Shaping a minibinder for ATP phosphoribosyltransferase

How do we hold on to a surface made largely of loops? This site on ATP phosphoribosyltransferase, from the Sclerotiniaceae, puts acidic side chains, aromatic rings and exposed backbone side by side. A binder has to replace the water around the polar groups while fitting against the rings.

Here is the target: MSASSNSQTRYKLVYRVLPSHLSATKDAIFAVGGGVYADGKYIKVCFEIPGFGQFLPVAEKGAVPHTGKVGVLERTEEVLVHILCTGEEVTRKAVEALKRTHPYEEVSYEVYKLEDF

And here is our 93-residue starting minibinder: MTPEEAEKMFEELMEEFFPDVDIEELAEMSKAQTDEVMAEELEKLSPEEKKEVYKLAKERIKLLKENFPGPFSPEIQKYKKTLRAIIRYLESQ

Here is the predicted structure of the unmutated complex.
Amino acid sequence: MSASSNSQTRYKLVYRVLPSHLSATKDAIFAVGGGVYADGKYIKVCFEIPGFGQFLPVAEKGAVPHTGKVGVLERTEEVLVHILCTGEEVTRKAVEALKRTHPYEEVSYEVYKLEDF
Amino acid sequence: MTPEEAEKMFEELMEEFFPDVDIEELAEMSKAQTDEVMAEELEKLSPEEKKEVYKLAKERIKLLKENFPGPFSPEIQKYKKTLRAIIRYLESQ
Repeated sequence: MSASSNSQTRYKLVYRVLPSHLSATKDAIFAVGGGVYADGKYIKVCFEIPGFGQFLPVAEKGAVPHTGKVGVLERTEEVLVHILCTGEEVTRKAVEALKRTHPYEEVSYEVYKLEDF
Repeated sequence: MTPEEAEKMFEELMEEFFPDVDIEELAEMSKAQTDEVMAEELEKLSPEEKKEVYKLAKERIKLLKENFPGPFSPEIQKYKKTLRAIIRYLESQ
């Protein structure tokens, strides 16, 4: 029997971060309620995927290569992190916590609204 | 502008207004830690110096955003966060 008459909207916060800042960003998100499942039976829940972000600066569009060579595909080691955030308030606080603790001014992240299948 | 020009532009501003700040240490900081360090350093400046550095920070962040858009250039991100920290503090006064 369900104890709740309403479910909050569920969001998946997905972001990329340098490995050196993985713990700091995760812990800040957990501290504001991210990564909580089953009414708190599981906390600090996330999934991490080590990998590489890549991009190709396109000189004709004004992009300038960061790593030194024109027209060379750039790759940066980073970790892709998935954290469930339940409720709009928690999600807003999680995004703010991520931005505060991230080493970049502009953070690569997305928030996906989840269906209740 | 080139990444080398961006570096020089950033270093010249930091040398002029914040000579005691270790730029390499800033690179390792979170955005919040950078905000704290820059707030402390900005309080050491005269009102006239604060106005000057605010104008320069606004001009420089605009150049960086135009030449290096988005979250793609780790070195550029350290310049952006420091300039934004200056702007955030001074606009909060």

Every structure and binding effect we discuss is inferred by computation, and none is measured.

In the starting model, binder K31 and A32 pair their backbones with target H102 and R100. The binder loop from F68 to S73 meets target F55, V64, H66 and E106. The binder's fifth helix then presents Q77, K80, K81, R84 and R88 to the target stretch from P103 to E106. All substitutions are in the binder, and each mutant is made from, and compared with, the current lead, our best design so far.

1. Once Q77N is in the sequence, predicted affinity is lower. Asparagine still rests against target Y104 and hydrogen-bonds to the backbone of E105 and E106, but it loses glutamine's bond to the E106 side chain. Other contacts shift too, though being one methylene shorter is a plausible cause. We keep glutamine.

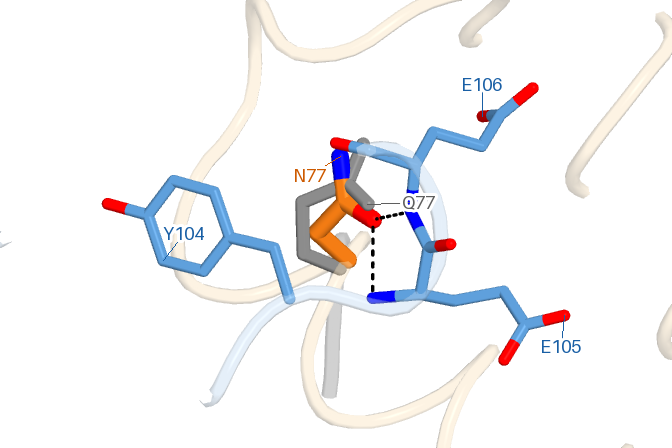
Q77N is shown with the old side chain in gray, the new one in orange, and target Y104, E105 and E106 in blue. Dashes in these pictures mark polar contacts in a single prediction; only those that persist from model to model count as bonds in the text.

2. When S30N is introduced into the current lead, modelled binding improves. Both small polar residues lie against target T101 from this loop position, while binder K81 loses its contacts with target P103 and E105. The contacts do not explain the gain. We carry S30N forward.

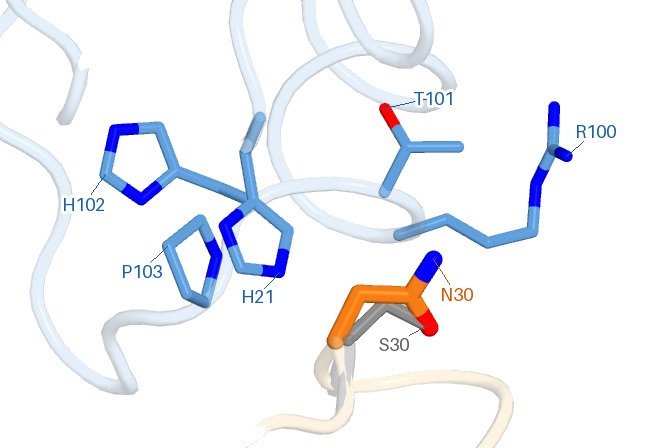
S30N is shown with target H21 and R100 through P103.

3. If we introduce M1I and A32L, we see much looser predicted binding. Residue 1 only grazes target V64 either way. In the third helix, leucine keeps alanine's backbone bond to target R100 but loses its packing there. Perhaps bulk fits poorly, but we cannot separate the two substitutions, and we drop both.

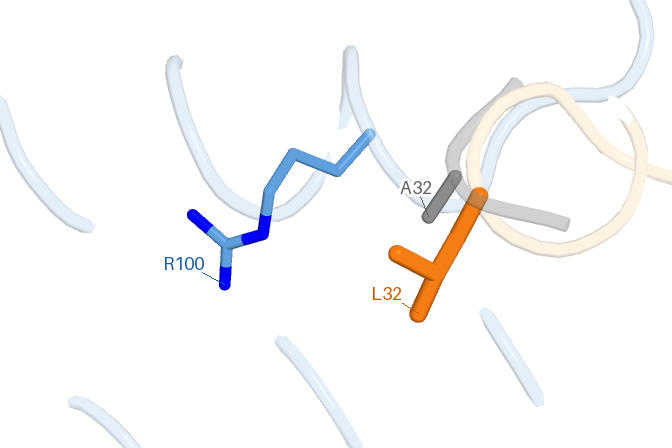
A32L is shown with target R100.

4. With Q77Y and K81V together, computed binding suffers badly. In the lead, Q77 makes several hydrogen bonds to target E105 and E106, and K81 skims P103 and E105. Neither replacement offers the same polar chemistry, but the mutant cannot be placed reliably, so its contacts and each substitution's share remain unknown. Neither stays.

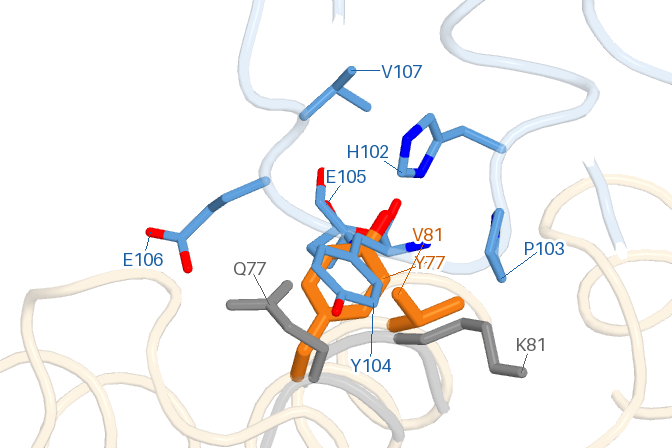
Q77Y and K81V are laid onto the earlier design's pose, beside target H102 through V107.

5. For the K81I mutant, binding is predicted to deteriorate sharply. Lysine makes only glancing contact with target P103 and E105, yet with isoleucine no dependable arrangement emerges. We might infer that this acidic neighborhood prefers a long, positive side chain to a branched hydrocarbon. The lead is unchanged.

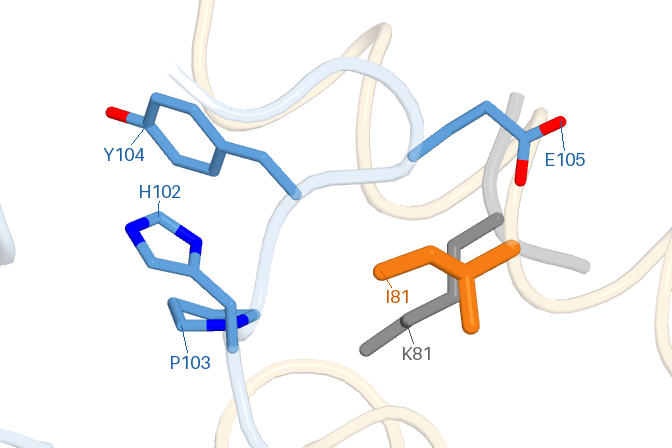
K81I is shown with target H102 through E105.

6. Following F68I, the binder is expected to bind far more weakly. The loop phenylalanine leans on target V64, and the mutant's placement is too uncertain to read. Isoleucine is also hydrophobic, so the ring's size or flat shape may be what matters. We retain F68.

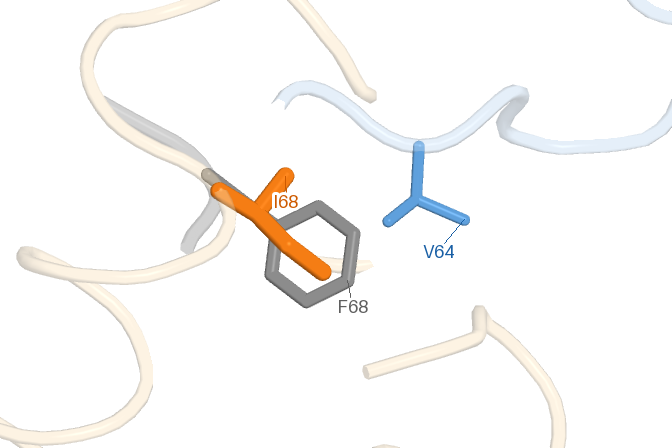
F68I is laid onto the earlier design's pose, beside target V64.

7. Once P71T is in place, predicted affinity is far lower. In the lead, this loop proline nestles against target E106 and S108. We have no trustworthy geometry for threonine, but proline's ring restricts the backbone, and removing it may loosen the loop. Proline stays.

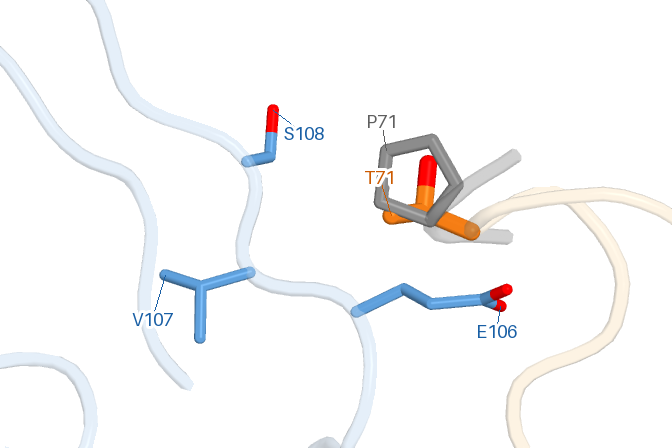
P71T is shown with target E106, V107 and S108.

8. When G70Q enters the current lead, computed binding declines steeply. Glycine scarcely reaches target E106, and we cannot say where the mutant sits. Glycine allows backbone angles that other residues resist, so the loop may need that freedom, or simply lack room for glutamine. We keep G70.

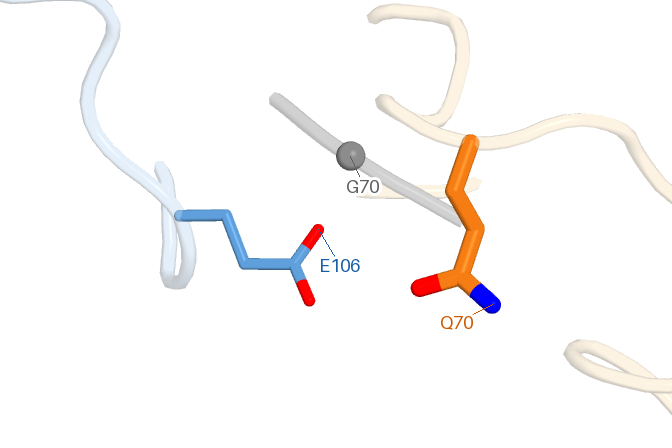
G70Q is shown with target E106.

9. If we introduce Y79H and R84K, both in the fifth helix, we see tighter modelled binding. Position 79 has no lasting target contact with either ring. At position 84, lysine still lies against target E105 but gives up arginine's salt bridge. That offers no clear explanation, and we cannot credit either substitution alone. Both join the lead.

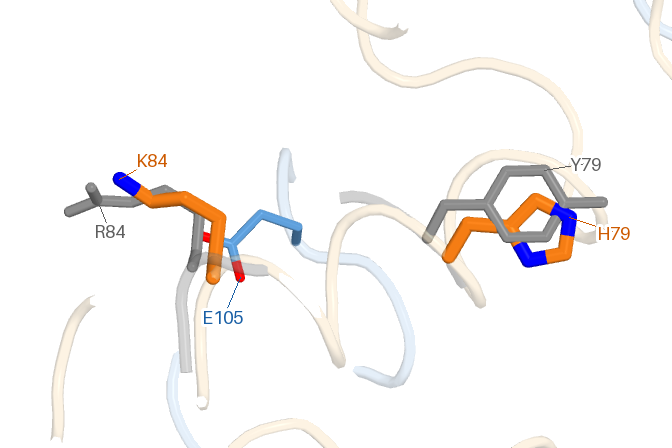
R84K and Y79H are shown with target E105.

10. As for P71S, predicted binding suffers greatly. Serine trades proline's packing against target E106 and S108 for a hydrogen bond to S108, and binder K31 gains a bond to the backbone of target K99. The extra bonds apparently cannot replace the ring's fit or stiffness, so we set this mutant aside.

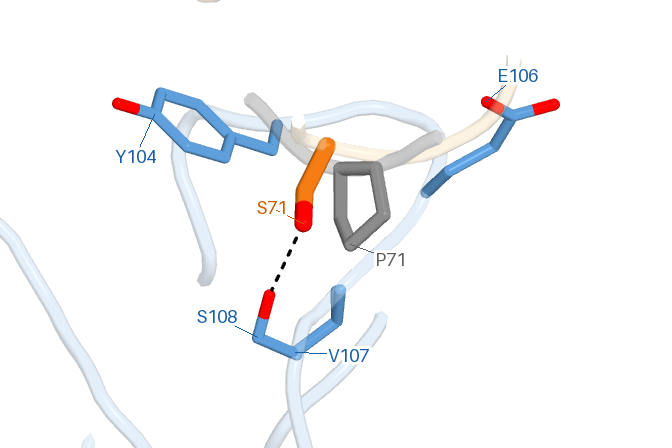
P71S is shown with target Y104 and E106 through S108.

11. For the P3L mutant, binding is expected to deteriorate. This proline in the first helix touches target H66 in the current lead, whereas leucine finds no consistent partner. Losing that small contact may account for the decline, and we keep P3.

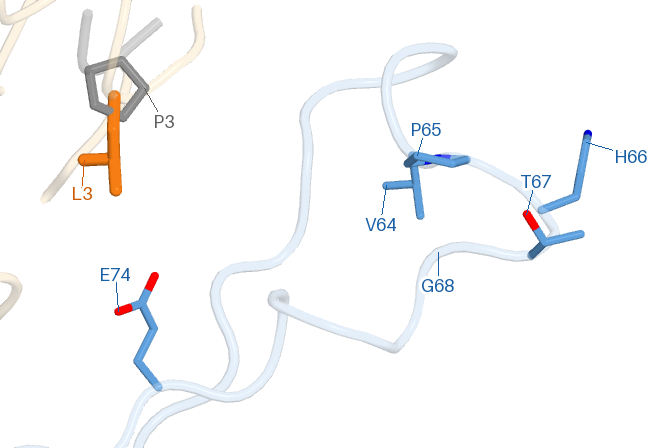
P3L is shown with target V64 through G68 and E74.

12. Following M29Y, the modelled binder holds the target more weakly. Methionine and tyrosine both just brush target H21 and P103 from this loop position, so the contacts leave the result unexplained. The flexible methionine stays.

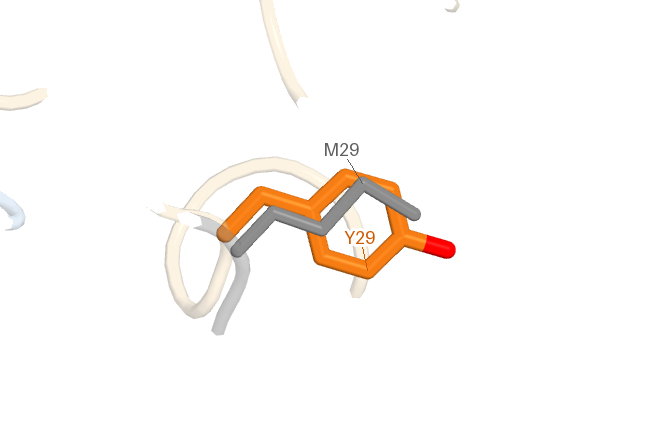
M29Y is shown with no target residue near enough to draw.

13. Once P71I is in the sequence, computed affinity is much lower. Isoleucine keeps the contact with target S108 but loses E106. Binder P74 also leaves target T76, and Q77 loses its bond to the E106 side chain, although binder E75 picks up target H66. With threonine, serine and isoleucine all costly, proline's backbone constraint looks like the common factor. We keep it.

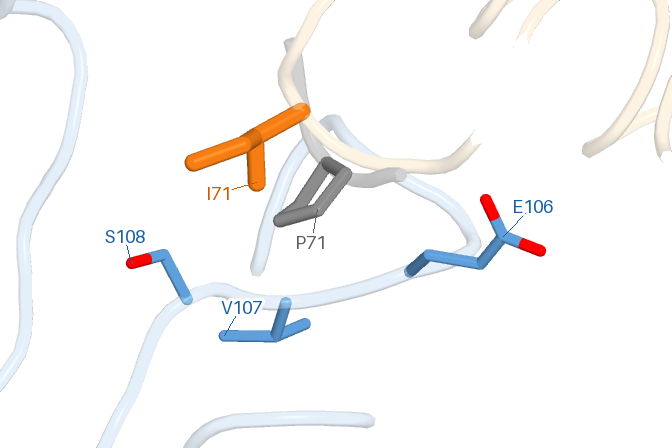
P71I is shown with target E106, V107 and S108.

14. When S73L is introduced, predicted binding declines. Leucine preserves serine's contact with target H66 and adds F55, while binder E75 gains a hydrogen bond to H66. These added contacts do not explain a loss; possibly the loop accommodates a small polar residue more comfortably. Serine remains.

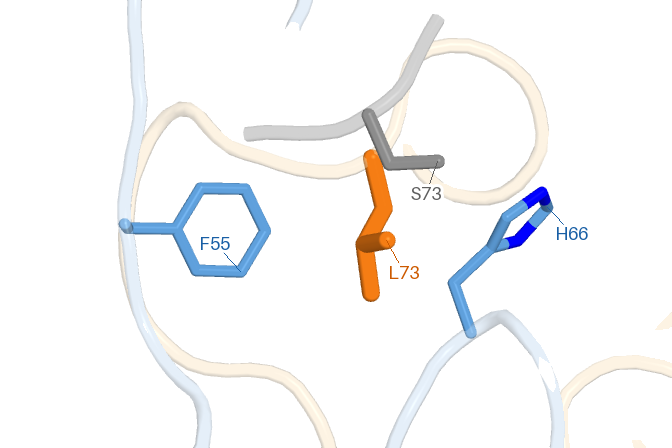
S73L is shown with target F55 and H66.

15. If we introduce F68V, we see far looser computed binding. Phenylalanine now spans target V64 and H66, but valine reaches only V64, and binder P74 loses its contact with target T76. As with isoleucine, a smaller branched side chain seems a poor substitute for the broad ring. F68 stays.

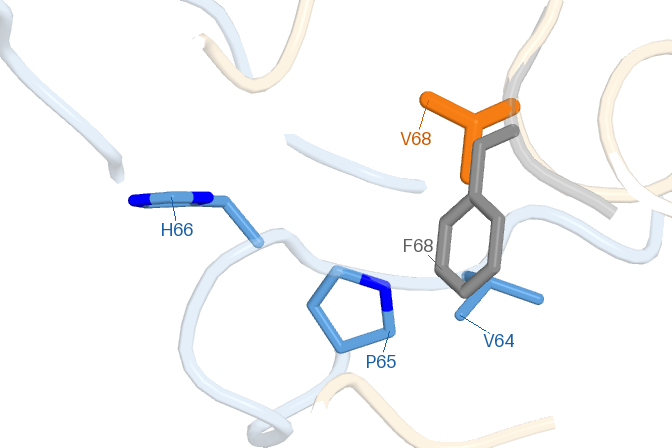
F68V is shown with target V64, P65 and H66.

16. In the case of K81R, predicted binding improves. Where lysine only skirts target P103 and E105, arginine hydrogen-bonds to the backbone of P103. It keeps the positive charge, and its longer reach and additional donors probably help it meet that carbonyl. We carry K81R forward.

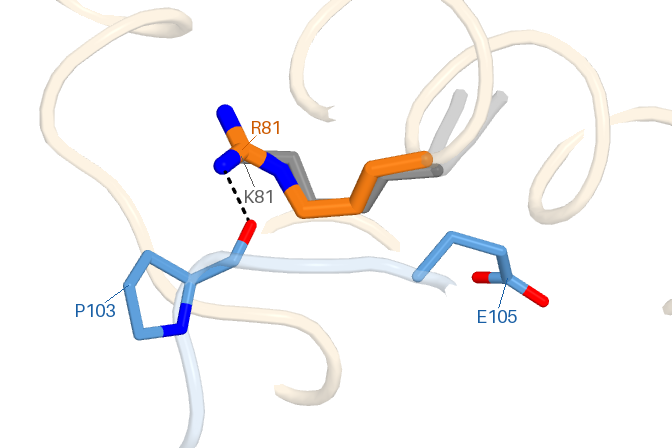
K81R is shown with target P103 and E105.

17. For the mutant combining E28S and E66V, modelled binding deteriorates. In the second helix, serine keeps glutamate's backbone hydrogen bond to target H21. Binder position 66, in the fourth helix, has no persistent target contact before or after. The contacts reveal neither a cause nor which substitution matters, and we take neither.

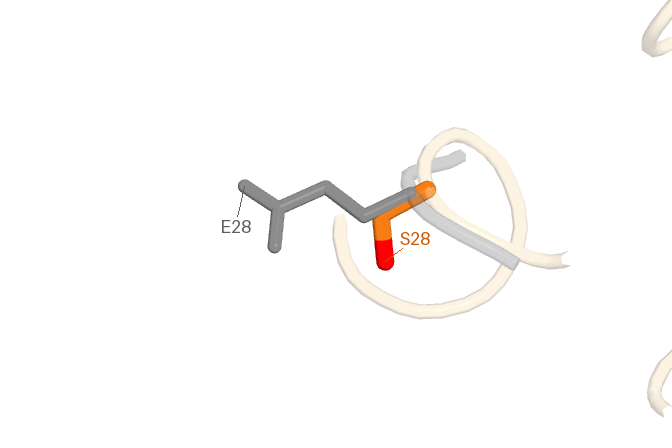
E28S is shown with no target residue near enough to draw.

Our best design therefore carries S30N, Y79H, K81R and R84K. Its interface is modelled with confidence, and it is predicted to bind far better than the starting design.

Here is its sequence: MTPEEAEKMFEELMEEFFPDVDIEELAEMNKAQTDEVMAEELEKLSPEEKKEVYKLAKERIKLLKENFPGPFSPEIQKHKRTLKAIIRYLESQ

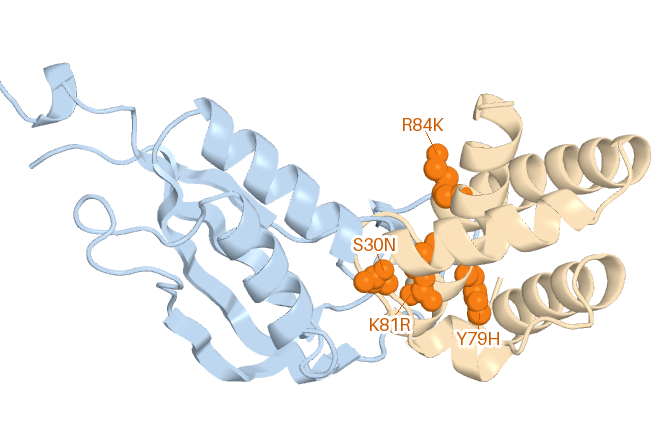
The whole final complex shows the target in pale blue and the binder in pale orange, with side chains that differ from the start as orange spheres.

So what does this target want? The predictions favor backbone pairing from binder K31 and A32 to target H102 and R100, flanked by asparagine at position 30 against target T101 and the backbone of E28 bonded to target H21.

Along the fifth helix, they favor long polar and positive side chains. Binder Q77 bonds to target E105 and E106, K80 and R88 form salt bridges with E106 and E105 respectively, and R81 reaches the backbone of target P103. Binder K84 rests against E105, though it is supported only in combination with H79.

In and beside the preceding loop, they favor shape: binder P71 against target E106 and S108, F72 against F55, and P74 against T76 and Y104. They also favor keeping binder G70 and F68, even though neither is a steady contact in the final model.

The predictions discourage replacing P71, shortening Q77, adding bulk at positions 70 or 73, and putting branched hydrocarbons at 68 or 81. At this site, an added contact can still come with weaker predicted binding, so the residues that appear to shape the loop deserve as much care as those that make hydrogen bonds.